The target is a glutaredoxin domain-containing protein from Alteromonadales.

Target sequence: MDNQNSWAHKIKEVISYGLIVTVGLAMGYGVKYGIEKYNEEPAFIQTNTQAHFENTNNKVVIYTTQWCPYCKKAKKFLTEKNIAFTERDIELGDKTIDDLFASINSPGVPKIVIGNVIINGFNTQLITKNLNDQTLL

Starting nanobody, numbered sequentially along the chain: QVQLVETGGGLVQPGGSLRLSCTASGFTSSNSYMYWVRQAPGKGLEWLSGIELADGATSYARSVKGRFTISRDNAKNTLYLQMNSLQPDDTAVYFCVKAAASYQYVSPKRYWGQGTQVTVSS

In silico complex, binder last:
């Protein structure tokens, strides 16, 4: 009699601890996933880019830092395709560059401005597509 | 909270070698960028070398290419800078820096270590 009830309590406790751990892991993963999804940046933004092309005749503008590896890759890619571009280093302390970069309202470098599109990061397919759309290739 | 701790600095004679270590805690992202900068007395920050943690791709400043080697040990969460053929103008405080990366861009938000002094003198 008491052994059967004791075993049932032990099994219920094991199942309860398992459910608590499982729910805790699922809630922790769900919170982490939600934070990551909320912070995920779009691949590009289509917007009015006129301000980004002030004081340049180049049809491509890139926002960079000196230490950014994807910025180096993007510049090499454009150079290999004979595309002239204007580089704006966001760490020079230049207020005009700071205001332009802030207006994008999306963190991260490189930002690549072509036509009415701002591309987030070194995405060769999007860069090539938008260069073609501007008849630069 | 991300913390970076540099070790391995010290005094070395010209032509000597040092290996700097940077141990990271609080990071689990495989898609990060880590790099070394230095600041010589009275000078600004100079980027030296970086490594992309996702694929191991490395890059070097011209001033150190061929003399310095960046590497990592993911199991120990540690970044290394092997510095060979050191000269007096390599004297500086060396900093380890980490930035989050995602889908071929990096965040401009960075985490800095405290720095480690390297002095190259006779």
């Amino acid at each position: 009699m008491d052994n059967q009830n004791s075993w049932a309590h032990k099994i219920k406790e094991v199942i309860s601890y398992g459910l608590i751990v499982t729910v805790g892991l699922a809630m922790g993963y769900g919170v982490k996933y939600g934070i990551e999804k909320y912070n995920e940046e779009p691949a590009f933004i289509q917007t009015n880019t006129q301000a980004h092309f002030e004081n340049t005749n180049n049809k491509v503008v890139i926002y960079t830092t000196q230490w950014c590896p994807y910025c180096k890759k993007a510049k090499k890619f454009l150079t290999e395709k004979n595309i002239a571009f204007t580089e704006r280093d966001i760490e020079l302390g230049d207020k005009t560059i700071d205001d332009l970069f802030a207006s994008i309202n999306s963190p991260g470098v490189p930002k690549i401005v072509i036509g009415n599109v701002i591309i987030n990061g070194f995405n060769t397919q999007l860069i090539t597509k938008n260069l073609n759309d501007q008849t630069l290739l | 909270q991300v913390q970076l701790v540099e070790t391995g600095g010290g005094l070395v004679q010209p032509g000597g070698s040092l290996r700097l270590s940077c141990t990271a805690s609080g990071f689990t992202s495989s898609n990060s960028y880590m790099y070394w900068v230095r600041q010589a007395p009275g000078k600004g920050l100079e980027w030296l070398s970086g490594i992309e943690l996702a694929d191991g791709a490395t890059s070097y400043a011209r001033s150190v290419k061929g003399r310095f080697t960046i590497s990592r040990d993911n199991a120990k969460n540690t970044l290394y800078l092997q510095m060979n053929s050191l000269q007096p103008d390599d004297t500086a405080v060396y900093f380890c820096v980490k930035a989050a990366a995602s889908y071929q861009y990096v965040s401009p938000k960075r985490y800095w270590g405290q720095g480690t002094q390297v002095t190259v003198s006779s």

All structures and effects on binding described here are computed estimates, and none has been tested by experiment.

Mutating Gln104 to Gly and Arg110 to Leu, both in the binder's CDR3 loop, yields a candidate predicted to grip the target far less firmly than the starting design. Originally, Gln104 rests against target Tyr70 and Phe122 and shares a backbone hydrogen bond with the latter, while Arg110 lies against target Trp67 and forms a salt bridge with target Glu91. The candidate cannot be placed reliably on the target, and the effects of its two mutations cannot be separated.

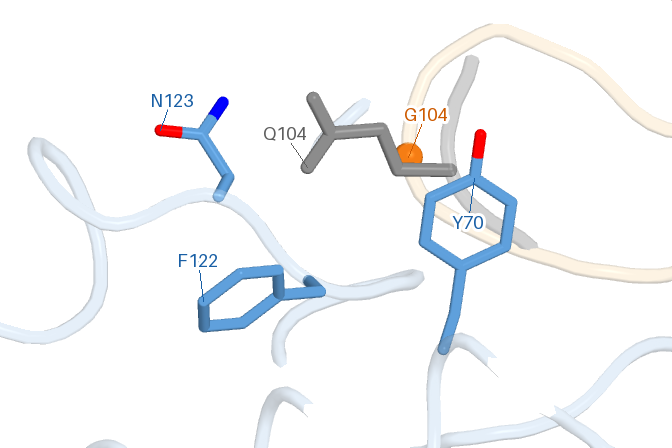
Gln104 to Gly, with the old side chain in gray, the new residue in orange, and target Tyr70, Phe122 and Asn123 in blue. In every panel, a dashed line is a polar contact in that particular model; only those that persist from model to model count as bonds in the text.

Versus the starting design, Ala101 to Leu with Gln104 to Gly is predicted to bind better. Leu101 in CDR3 packs against target Tyr70, which alanine only grazes. Gly104 keeps the backbone bond to target Phe122 without glutamine's packing, and binder Glu52 loses its contacts with target Pro69 and Tyr70. Both mutations are carried forward, though neither can be credited alone. Since glycine is tolerated here, the preceding loss probably stems from replacing Arg110.

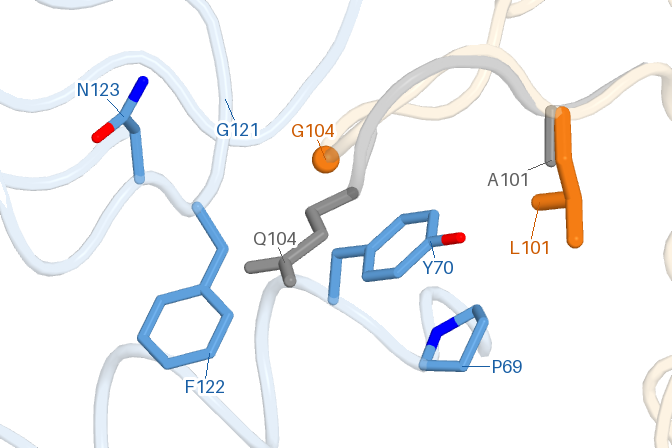
Gln104 to Gly and Ala101 to Leu, with target Pro69, Tyr70 and Phe122.

For Pro108 to Leu in CDR3, the prediction is that binding is up. Proline touches only target Pro107, whereas leucine reaches target Trp67, Ile90, Phe101, Gly108 and Val109. A longer, branched side chain appears to fill this largely hydrophobic patch more completely. Leu108 joins the best design so far.

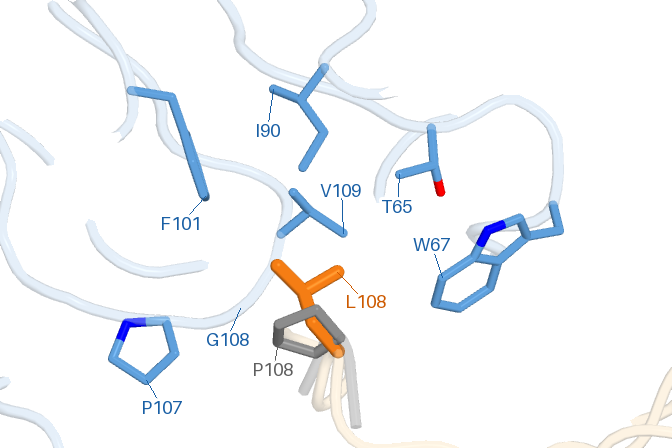
Pro108 to Leu, with target Trp67, Ile90, Phe101, Pro107 and Val109.

Next, Tyr35 to Asn in the binder's CDR1 is examined, and modelled binding is greatly diminished. Tyrosine packs against target Trp67, which asparagine scarcely reaches, and binder Val106 and Leu108 also lose contact with that tryptophan. The aromatic ring may therefore support a whole cluster of nonpolar contacts. Tyr35 stays.

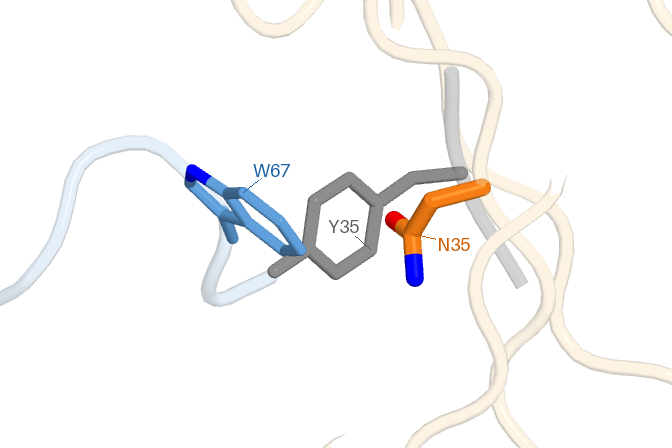
Tyr35 to Asn, with target Trp67.

After Val106 to Leu in CDR3, the binder is expected to bind far more loosely. Valine fits against target Trp67, Cys68 and Val109. Leucine preserves the backbone hydrogen bond to target Val109 but packs only against Cys68, while binder Tyr33 and Leu108 stop packing against the tryptophan. Both side chains are hydrophobic, so size or shape is the likely difficulty, and valine is retained.

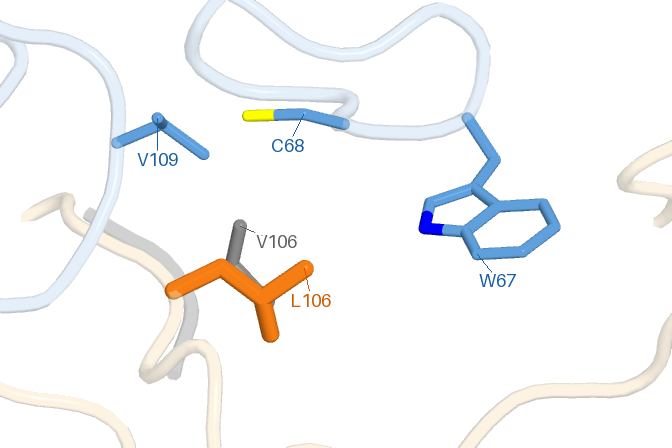
Val106 to Leu, with target Trp67, Cys68 and Val109.

In the Val106 to Asn candidate, predicted recognition of the target is much poorer than in the best design so far. The backbone bond survives, but the binder shifts and asparagine lies against target Pro69. Target Trp67 loses its contacts with binder Tyr33 and Leu108, including a hydrogen bond from the tyrosine. A polar amide seems ill suited to this nonpolar site, and the mutation is dropped.

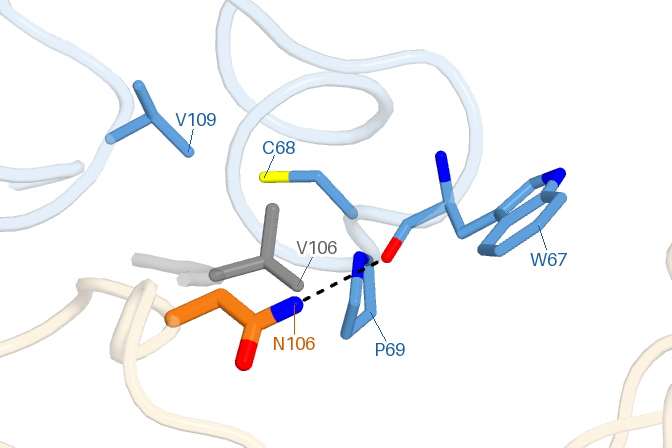
Val106 to Asn, with target Trp67, Cys68, Pro69 and Val109.

Combining Ala100 to Arg with Lys109 to Pro yields a binder modelled to grip much less firmly than the best design so far. Neither CDR3 position touches the target steadily, before or after. Yet binder Glu52 loses its salt bridge to target Lys73, and binder Val106 no longer packs against target Cys68 and Val109. Proline restricts the backbone and might distort the loop, although this pair does not isolate its effect. The candidate is set aside.

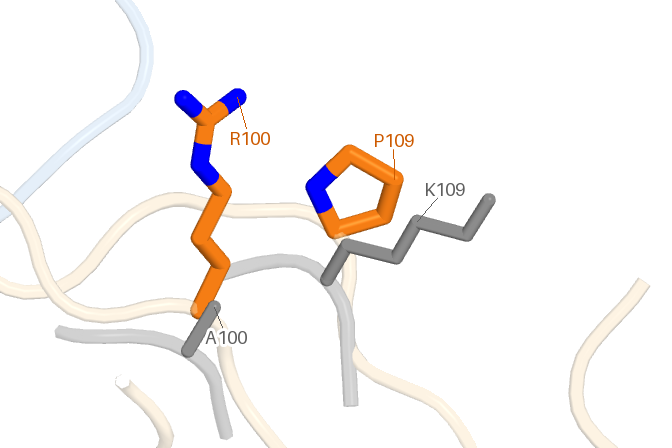
Ala100 to Arg and Lys109 to Pro, with no target residue near enough to be drawn.

Versus the best design so far, Leu101 to Ala with Val106 to Pro is predicted to bind far worse. No dependable bound arrangement emerges, so any explanation rests on the earlier contacts. Alanine shortens the side chain that meets target Tyr70, and proline lacks the amide hydrogen that position 106 may need for its backbone bond to target Val109. The pair is not adopted.

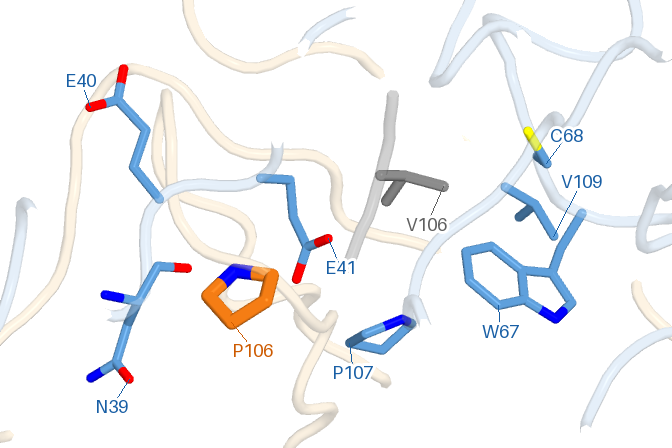
Val106 to Pro, laid onto the earlier design's pose, with target residues including Trp67, Cys68, Pro107 and Val109.

The call for Val106 to Tyr is that predicted binding is sharply down. This candidate also has no reliable position on the target. As with leucine, the space valine occupies among target Trp67, Cys68 and Val109 is probably too small for the replacement. Val106 remains.

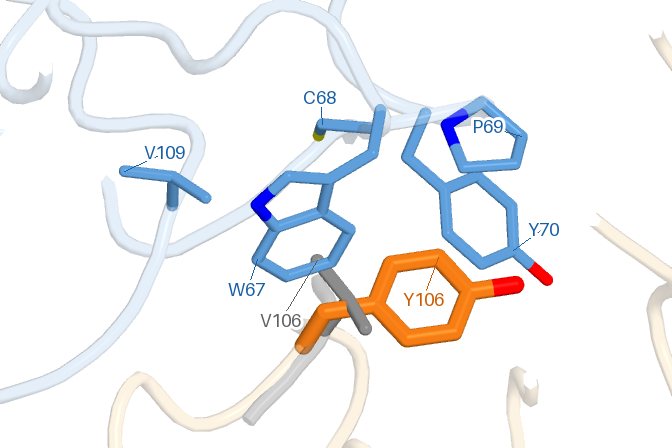
Val106 to Tyr, with target Trp67, Cys68, Pro69, Tyr70 and Val109.

When Arg110 to Ser is examined, computed binding is greatly diminished, and no convincing complex forms. Serine is uncharged and presumably too short to replace either arginine's packing against target Trp67 or its reach to target Glu91. This single mutation supports the suspicion raised by leucine at the same position, and Arg110 is kept.

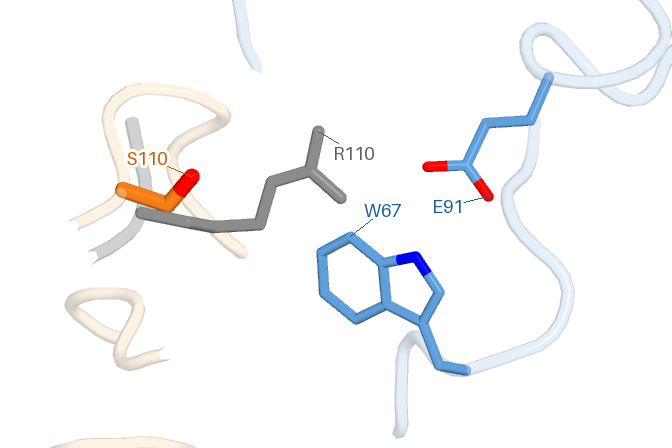
Arg110 to Ser, with target Trp67 and Glu91.

After Tyr33 to Leu in CDR1, the binder is expected to bind about as before. Leucine still packs against target Trp67 and Pro69 but cannot make tyrosine's hydrogen bond to the tryptophan's backbone. Elsewhere, binder Ser59 gains a hydrogen bond to target Lys72, while the salt bridge from binder Glu52 to target Lys73 disappears. Nonpolar packing may suffice here, or the changes may offset one another. The best design so far keeps Tyr33.

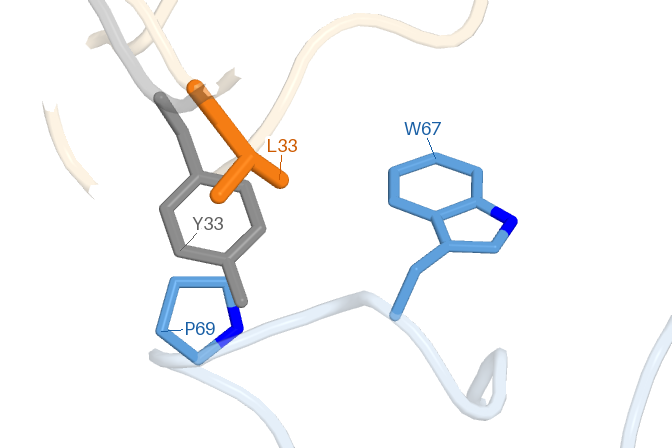
Tyr33 to Leu, with target Trp67 and Pro69.

In the candidate carrying Leu101 to Phe and Val106 to Ala, predicted recognition roughly equals that of the best design so far. The binder's new phenylalanine touches target Pro69 as well as Tyr70. Ala106 keeps its contact with target Trp67 and its backbone bond, but gives up packing against target Cys68 and Val109. A small nonpolar residue thus seems acceptable at 106, though phenylalanine may be compensating. Neither mutation is carried forward.

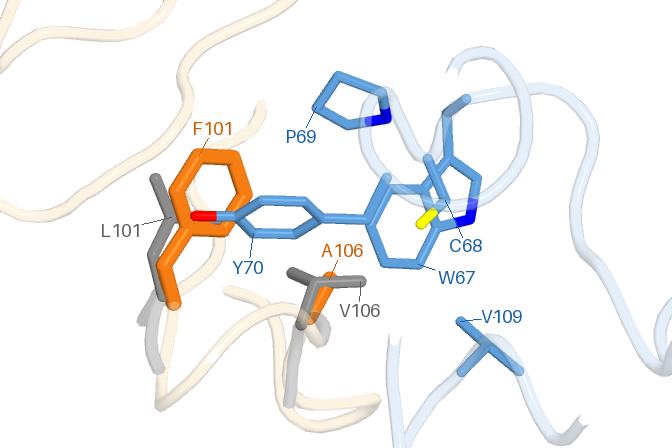
Val106 to Ala and Leu101 to Phe, with target Trp67, Cys68, Pro69, Tyr70 and Val109.

Val106 to Asp yields a binder predicted to hold the target far less firmly than the best design so far. Of valine's contacts, only the backbone bond to target Val109 remains. Binder Tyr33 loses its hydrogen bond, and binder Leu108 parts from target Trp67 and Ile90. Burying a charge in nonpolar surroundings is probably costly, and valine again stays.

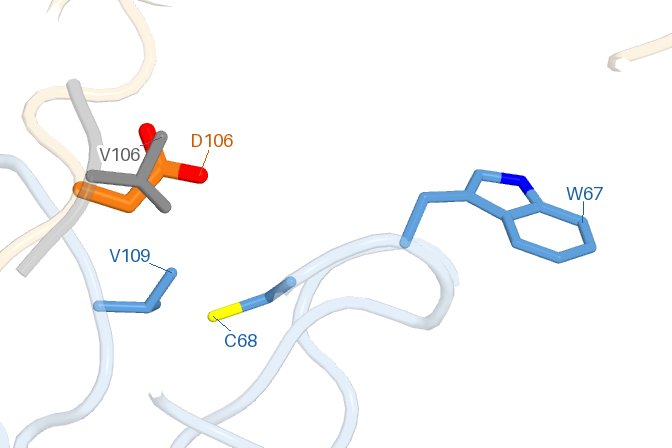
Val106 to Asp, with target Trp67, Cys68 and Val109.

Against the best design so far, Leu101 to Ala with Arg110 to Lys is computed to bind far worse. Alanine only brushes target Tyr70, which binder Glu52 now engages, while lysine retains both the packing against target Trp67 and the salt bridge to target Glu91. The contacts do not readily explain so large a loss. Arginine's flat guanidinium group may suit these partners better than lysine's amine. The pair is rejected.

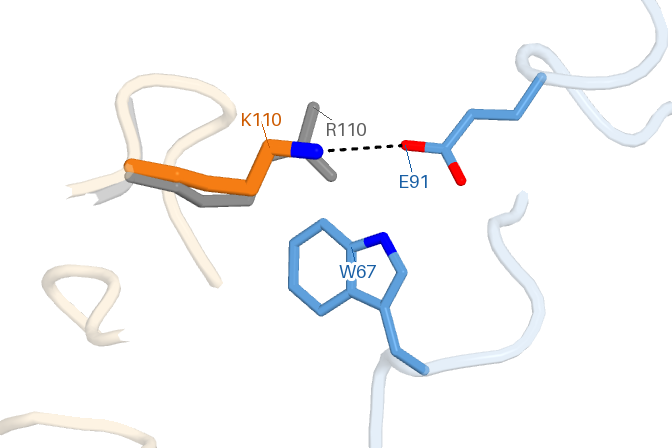
Arg110 to Lys, with target Trp67 and Glu91.

For Ala100 to Arg with Tyr105 to Arg, both in CDR3, the prediction is that binding is up. Position 100 still makes no lasting contact, and Arg105 keeps tyrosine's packing against target Asn120 while losing that against target Glu41. These contacts do not account for the gain, and neither mutation is tested alone. Both are carried forward. The tolerance of Arg100 here points to binder Pro109 as the likelier cause of the earlier loss.

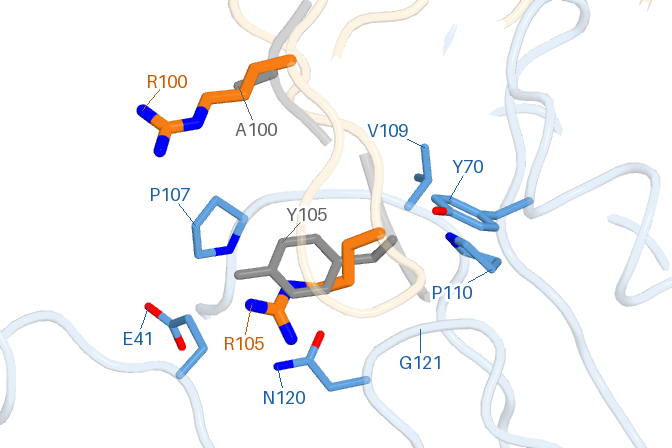
Tyr105 to Arg and Ala100 to Arg, with target residues including Glu41, Tyr70 and Asn120.

On this background, Leu101 to Ala is examined alone, and predicted binding is enhanced. Alanine hardly reaches target Tyr70, but binder Val106 now packs against target Pro69 and Tyr70 in place of Val109, and binder Arg105 gains a hydrogen bond to the backbone of target Asn120. The smaller residue may let the loop settle more favorably, and it is kept. Although the background differs, this suggests that Pro106 and Lys110 caused the losses when each accompanied Ala101 in the binder.

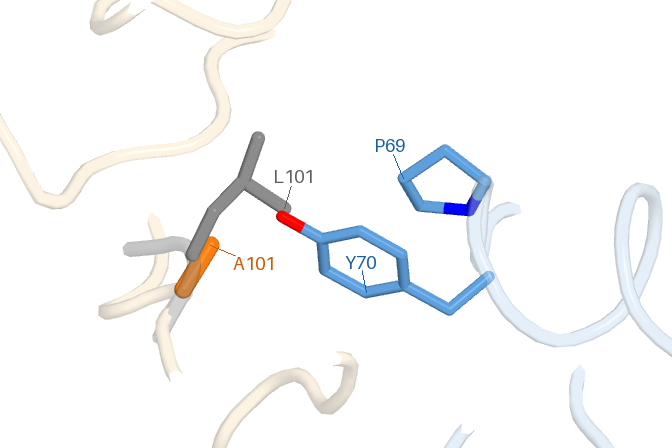
Leu101 to Ala, with target Pro69 and Tyr70.

This last candidate is the best overall, with a confidently modelled interface and far better predicted binding than the start. Its net mutations are Ala100 to Arg, Gln104 to Gly, Tyr105 to Arg and Pro108 to Leu.

Final sequence: QVQLVETGGGLVQPGGSLRLSCTASGFTSSNSYMYWVRQAPGKGLEWLSGIELADGATSYARSVKGRFTISRDNAKNTLYLQMNSLQPDDTAVYFCVKARASYGRVSLKRYWGQGTQVTVSS

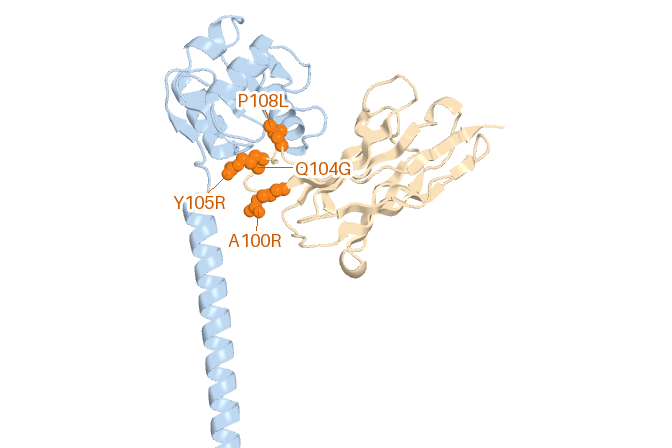
The whole final complex, with the target in pale blue, the binder in pale orange, and side chains that differ from the start as orange spheres.

The predictions favor a binder that surrounds target Trp67, using Tyr33, Tyr35, Trp47, Ala99, Val106, Leu108 and Arg110. Within this group, they favor tyrosine at 35, leucine at 108 to reach target Ile90 and Phe101, and arginine at 110 to pair with target Glu91. Binder position 106 calls for a small nonpolar side chain, while position 33 accepts leucine as well as tyrosine. Backbone hydrogen bonds from binder Gly104 and Val106 to target Phe122 and Val109 appear to anchor CDR3, supported by binder Arg105 at target Asn120 and binder Glu52 at target Tyr70 and Lys73. In the final loop, alanine is preferred to leucine at 101.

The predictions argue against bulky, polar or charged residues at binder position 106, a short polar residue at 35, and replacing Arg110, probably even with lysine. Proline at binder position 106 or 109 also looks best avoided, although each is seen only alongside another mutation.